Mutations in a nanobody designed against a Lentisphaera sigma factor

The target is a probable extracytoplasmic function alternative sigma factor from Lentisphaera.

Target sequence: MKPEEIIANFSKEHRRLWAMAYSICHDYHLCDDILQEVSITLIKKADDFDSERAFLPWAIGITRIQALRASQKKKLDKLDLSEDSLDIIEKQICENYQDEVLESRLQSLKSCLGKISGENYQILKMKYIKGESARQIAQSIGRSETATHSLLQRLRLSLQKCIISKAINS

Starting nanobody, numbered sequentially along the chain: EVQLVESGGGQVETGGSLRLSCQASGSVSRITFIAWFRQRPGKEREFVATILMRSDITTYGSSVKGRFTISRDNAKSTVYLQMNSLKPEDTAVYYCYAPYGYYNSWGQGTQVTVSS

The predicted pose of the binder on its target:
Amino acid sequence: MKPEEIIANFSKEHRRLWAMAYSICHDYHLCDDILQEVSITLIKKADDFDSERAFLPWAIGITRIQALRASQKKKLDKLDLSEDSLDIIEKQICENYQDEVLESRLQSLKSCLGKISGENYQILKMKYIKGESARQIAQSIGRSETATHSLLQRLRLSLQKCIISKAINS
Amino acid sequence: EVQLVESGGGQVETGGSLRLSCQASGSVSRITFIAWFRQRPGKEREFVATILMRSDITTYGSSVKGRFTISRDNAKSTVYLQMNSLKPEDTAVYYCYAPYGYYNSWGQGTQVTVSS
Repeated sequence: MKPEEIIANFSKEHRRLWAMAYSICHDYHLCDDILQEVSITLIKKADDFDSERAFLPWAIGITRIQALRASQKKKLDKLDLSEDSLDIIEKQICENYQDEVLESRLQSLKSCLGKISGENYQILKMKYIKGESARQIAQSIGRSETATHSLLQRLRLSLQKCIISKAINS
Repeated sequence: EVQLVESGGGQVETGGSLRLSCQASGSVSRITFIAWFRQRPGKEREFVATILMRSDITTYGSSVKGRFTISRDNAKSTVYLQMNSLKPEDTAVYYCYAPYGYYNSWGQGTQVTVSS
């Protein structure tokens, strides 16, 4: 694919690329940085584009990788809600919806993240931002390591259910 | 929000030169890249040139490569399009475009007319 075609397609799809980054990082400034790196990567890899692939799935895949990488570098645990949740979000973004539908789904994600209680948000922050081990978190909240792992898993699942529910009902 | 204002359009003879400016204001640190598009009479908007804001990597449409140069003044968030060896086919309204976050902005456009 020629570089000018990359820029034209990026311009058309940038909202979807940003939404993918935001679903992983939930940080406006980091997402802006990620899209800068994505645009560079897409131009550098233009000759590697498989002519049998559509632009958006290819660009979304690169965005997902860059967002996960950037999240780890910032010591945000990727907050990889789960591979299943990311796959669902990616499929919704890649479907040929109007911008209004895509914006509604992004707002659902923001709403679901905002429903995490202060205690549960602090637990997620300890794990993913502060980089504390499950043992350290368990000591802080007065639970076993096993219970702490189960709690983190349930929080991720609860968020996933919220996102799916809002996507269906929107 | 990002606002874009183009300037520098006008009328010039074939072989002449013009320099367009695109001044960005507002949340300019969020801009991914600034690009020039043009719309020739009866045609859809077409890509002309772009500059990536963090890396300064530039990309040009095949019809303008070698004749047009995009650059920027980092201190003032202004992007320039130097257009040399202009042809009648370059006659168009030139638009500045910037994606930022989930949004994008277009300028109002500036007319370039290249006479024979």

Every structure and outcome below reflects how a computational model sees the interface, and none is a laboratory measurement.

1. The first candidate combines I31->H in CDR1 with R54->N in CDR2, and it ranks lower than the starting template. H31 still hydrogen-bonds to target Q36, but neutral N54 keeps neither the arginine's salt bridge to target D33 nor its packing on Q36. The pose shifts, and binder R30 loses its salt bridge to target D32. Losing these charge pairs may outweigh new CDR1 contacts with target S39, I40 and I43, though neither mutation is tested alone.

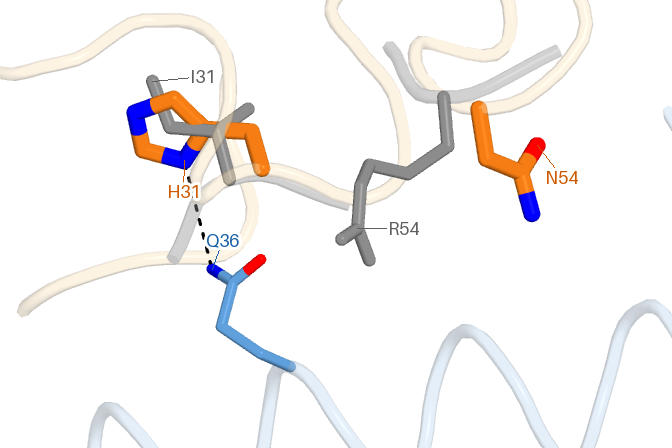
I31->H and R54->N near target Q36, with the old binder laid onto the new pose, old side chains in gray, new ones in orange and target residues in blue. The close-ups each come from a single predicted structure, whose polar contacts are dashed; the text follows the consensus of the predictions, so the two can differ.

2. With N104->F in CDR3, predicted binding is weaker. Both side chains rest against target H14, so the contacts do not explain the decline. A hydrophobic ring may be poorly suited to the polar surroundings of target H14 and R15.

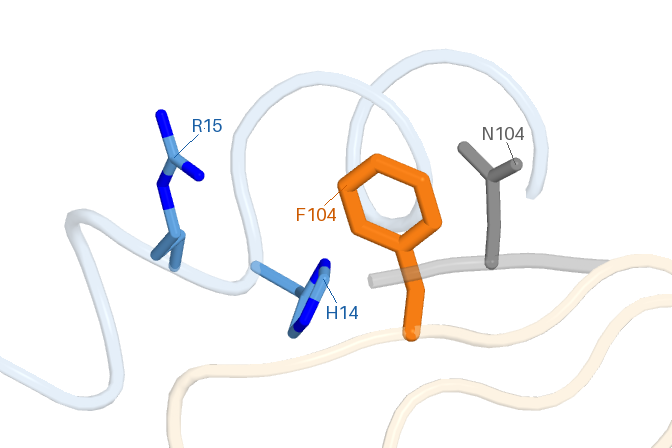
N104->F beside target H14 and R15.

3. Y102->D, also in CDR3, ranks far lower, and the model cannot place the binder with confidence. In the template, the tyrosine lies against target R15, W18, L102, E103 and L106, hydrogen-bonding to R15 through its own backbone and to the backbone of E103. A short, charged aspartate probably cannot replace this broad aromatic surface.

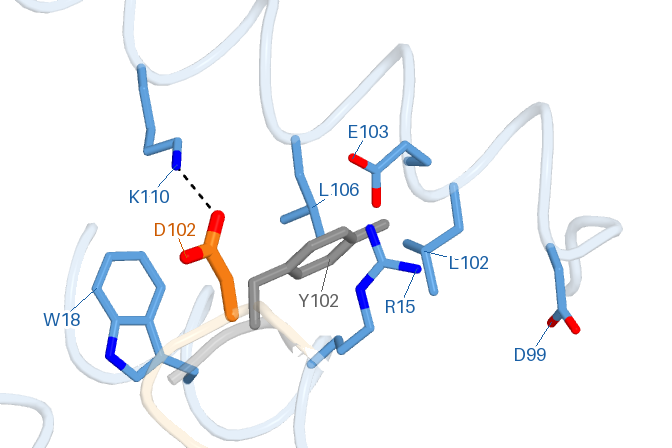
Y102->D among target R15, W18, D99, L102, E103, L106 and K110.

4. The CDR2 mutation T50->I reduces predicted binding. Isoleucine touches target I7 just as threonine does, but binder F33 loses contact with I7 and binder T59 with target E4. The extra bulk may disturb these neighbours, at a cost that a new hydrogen bond from binder S62 to target E4 does not repay.

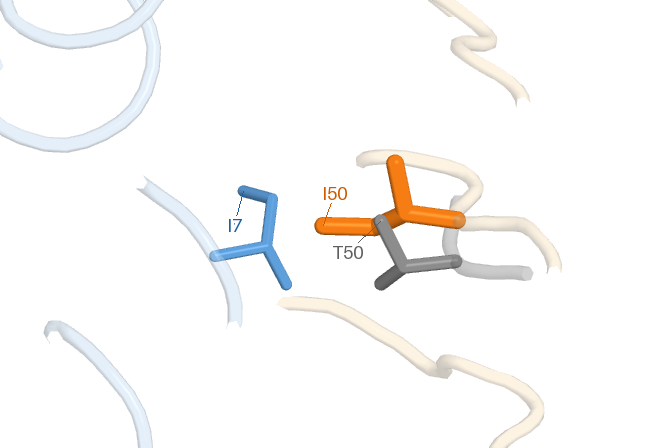
T50->I against target I7.

5. Pairing L52->N with S55->M in CDR2 gives a lower-ranking candidate. In the template, L52 sits on target S39 and I40, and S55 also touches I40. The candidate adopts a different pose, in which N52 hydrogen-bonds to target N96 and D99 while M55 finds no stable partner. Removing the leucine's nonpolar contact is a plausible cause, but the two effects cannot be separated.

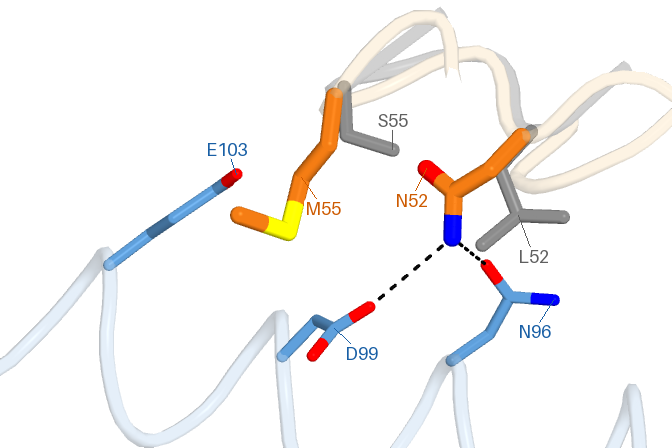
L52->N and S55->M with target N96, D99 and E103, the old binder laid onto the new pose.

6. When F33->Y in CDR1 accompanies P99->L in CDR3, predicted binding is weaker. Y33 retains the packing on target I7 and F10 and adds a hydrogen bond to target S11, while L99 extends the proline's contact with target H14 to F10. However, binder Y97 loses its hydrogen bond to the S11 backbone, and binder T59 leaves target E4. Two enlarged side chains may crowd the same stretch of helix.

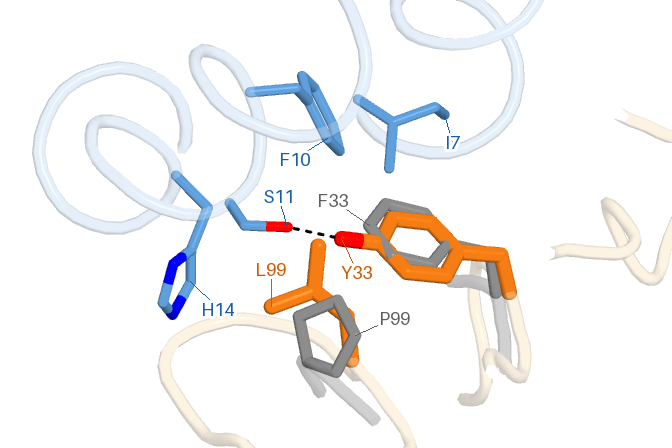
F33->Y and P99->L beside target I7, F10, S11 and H14.

7. A candidate carrying R54->K and the CDR3 mutation G101->P ranks far lower, with no reliable binding pose. Lysine keeps the charge that pairs with target D33 but lacks arginine's flat, hydrogen-bonding end group. G101 only grazes target H14, W18 and D32, yet proline would restrict the backbone next to binder Y102. Either mutation could be responsible.

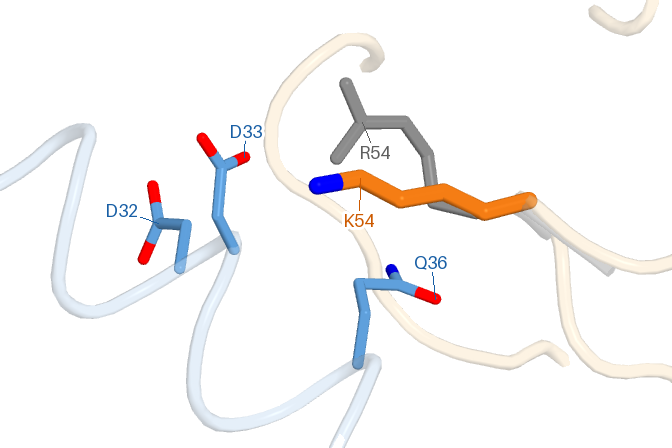
R54->K near target D32, D33 and Q36, with the variant laid onto the earlier design's pose.

8. G101->F together with Y102->F makes predicted binding much weaker, and the binder's placement is again uncertain. F102 keeps the ring but lacks the hydroxyl that could bond to the backbone of target E103. F101 introduces bulk where glycine lies close to the target, so crowding is also a possible explanation.

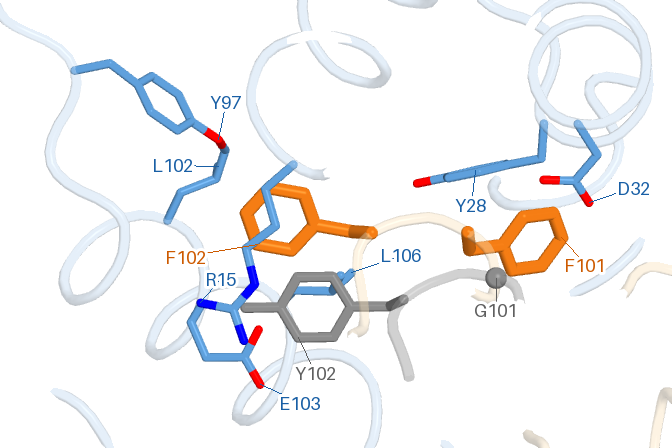
G101->F and Y102->F among target R15, Y28, D32, Y97, L102, E103 and L106.

9. P99->I on its own leaves predicted binding essentially unchanged. Isoleucine reaches target F10 and S11 as well as H14, while binder Y97 loses its hydrogen bond to the S11 backbone. Gain and loss may cancel, and the starting design remains the template.

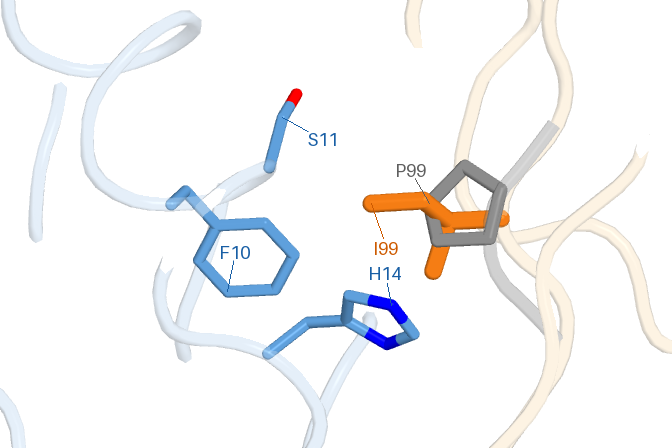
P99->I against target F10, S11 and H14.

10. The CDR2 mutation T59->I ranks higher and is carried forward in a new template. Threonine touches target P3 and E4, whereas isoleucine retains only E4, so its direct contacts do not account for the gain. The pose shifts: binder R30 moves its salt bridge from target D32 to D33, binder T32 hydrogen-bonds to target Q36 and S39, and binder I31 loses its backbone bond to Q36. A more hydrophobic side chain may suit the neighbourhood of target I7 and I43.

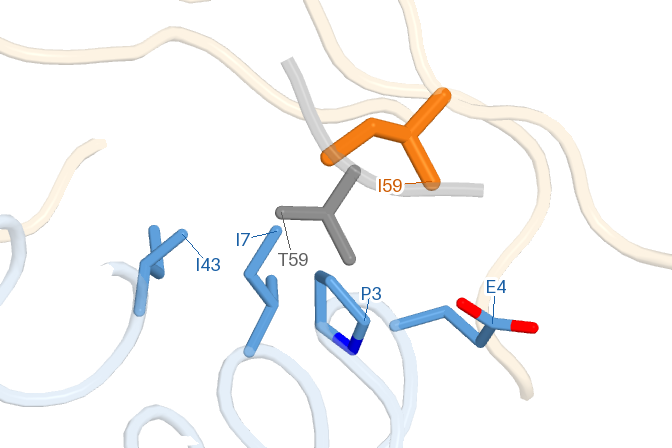
T59->I near target P3, E4, I7 and I43.

11. With Y97->F and N104->E in CDR3, predicted binding is improved, and both mutations enter the template. F97 stays on target S11 but gives up the tyrosine's packing and hydrogen bond with target H14. Whereas N104 has no lasting contact in the preceding template, E104 hydrogen-bonds to H14 and forms a salt bridge with target R15. The pose shifts again, returning binder R30 to target D32. Charge complementarity is an attractive explanation, although neither mutation is isolated.

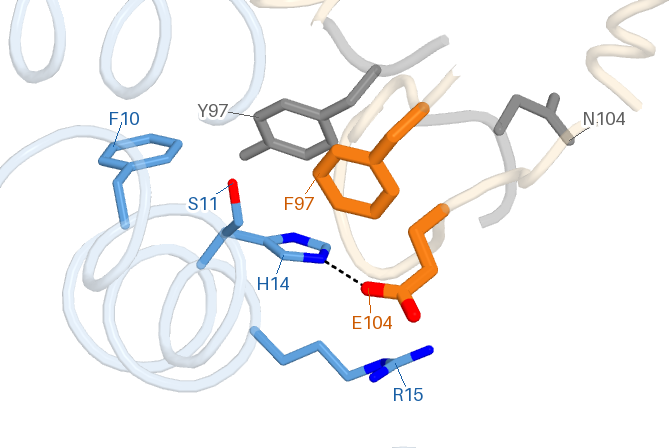
Y97->F and N104->E beside target F10, S11, H14 and R15.

12. Introducing T32->L in CDR1 makes predicted binding stronger, and this candidate becomes the template. Leucine keeps the contacts with target F10 and Q36, reaches target L35 and hydrogen-bonds to Q36 through its backbone. It probably fills the nonpolar patch at F10 and L35 better than threonine. Binder L52 moves from target I40 to I43, and the gain comes despite lost hydrogen bonds from binder R54 to target Q36 and from the binder G101 backbone to target H14.

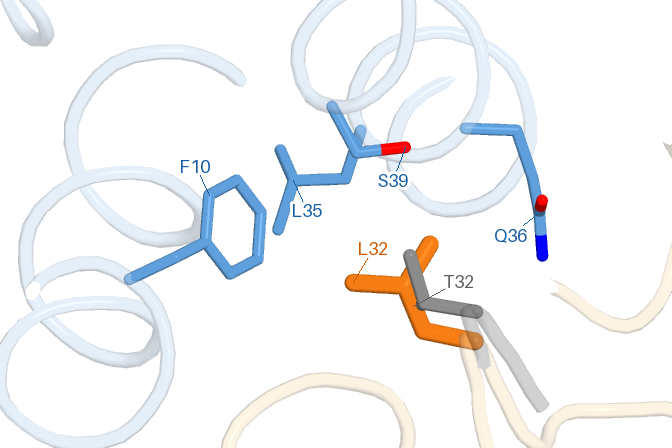
T32->L among target F10, L35, Q36 and S39.

13. The candidate with F33->L ranks level with the template and is not adopted. Leucine keeps target F10 but no longer reaches I7, while binder Y102 gains contact with target L102. An aromatic ring therefore seems dispensable at position 33.

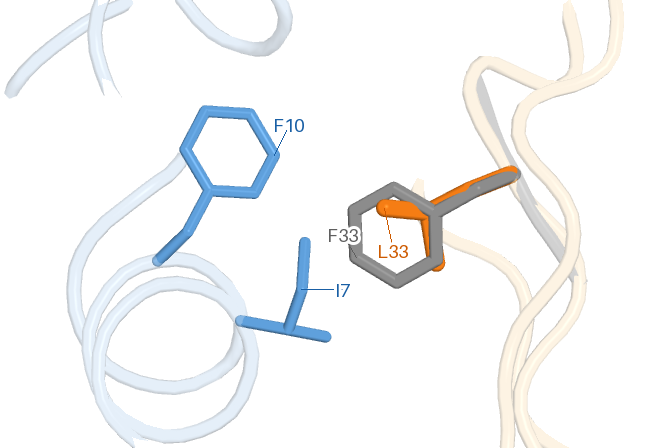
F33->L near target I7 and F10, with the old binder laid onto the new pose.

14. Predicted binding is reduced by G101->D. Unlike glycine, aspartate packs against target W18, but it also brings a negative charge close to target D32, and binder L52 loses target I43. Repulsion is a likely contributor. Since the proline and phenylalanine candidates also rank lower, albeit with accompanying mutations, this position may simply need glycine's small size and flexibility.

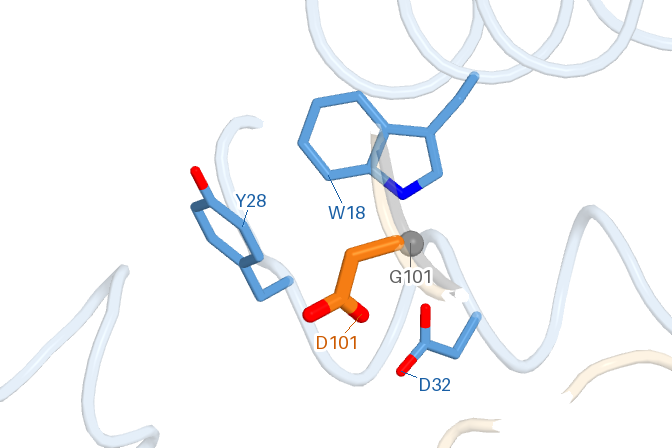
G101->D near target W18, Y28 and D32, with the old binder laid onto the new pose.

15. D56->G in CDR2 makes no appreciable difference to predicted binding, and the template is retained. Neither residue makes a persistent contact with the target, which probably explains the tolerance.

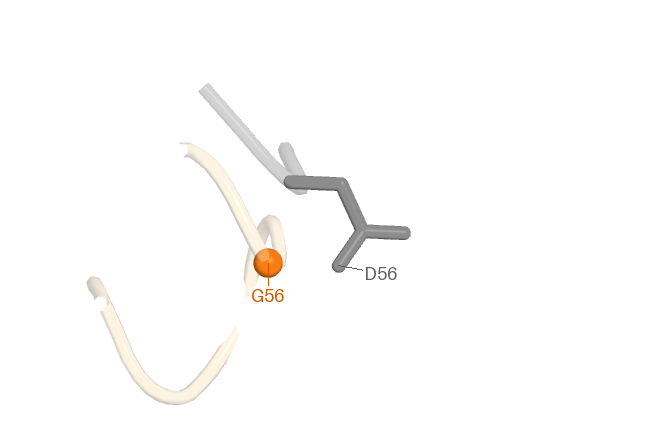
D56->G, with no target residue close enough to be drawn.

The best design overall is candidate 12, which carries T32->L, T59->I, Y97->F and N104->E. It ranks far higher than the starting nanobody, and its interface is predicted with confidence.

Final sequence: EVQLVESGGGQVETGGSLRLSCQASGSVSRILFIAWFRQRPGKEREFVATILMRSDITIYGSSVKGRFTISRDNAKSTVYLQMNSLKPEDTAVYYCFAPYGYYESWGQGTQVTVSS

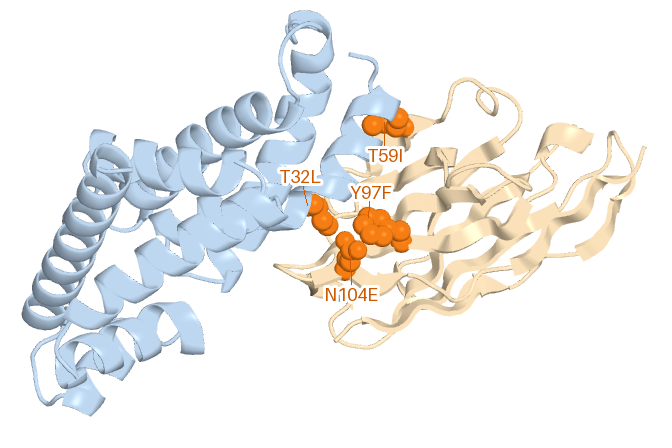
The whole final complex, with the target in pale blue, the binder in pale orange and the side chains that differ from the start as orange spheres.

The predictions favor a binder that covers the nonpolar faces of the target's helices and matches the charges beside them. Leucine at binder position 32 suits target F10 and L35, and isoleucine at 59 lies on target P3, E4, I7 and I43 in the final model. Binder F33, F47, T50 and L52 complete this surface, with leucine tolerated at 33. Binder R30 and R54 pair with target D32 and D33, while the backbone at 31 and 32 bonds to target Q36. In CDR3, the models favor tyrosine at 102 against target R15 and W18, and glutamate at 104 beside target H14 and R15, together with F97 on target S11. Position 99 accepts proline or isoleucine.

The predictions argue against aspartate at binder 101 or 102, phenylalanine at 104 and isoleucine at 50. Replacing L52 or R54, or placing proline or a ring at 101, also appears unfavorable, although that evidence comes only from paired mutations.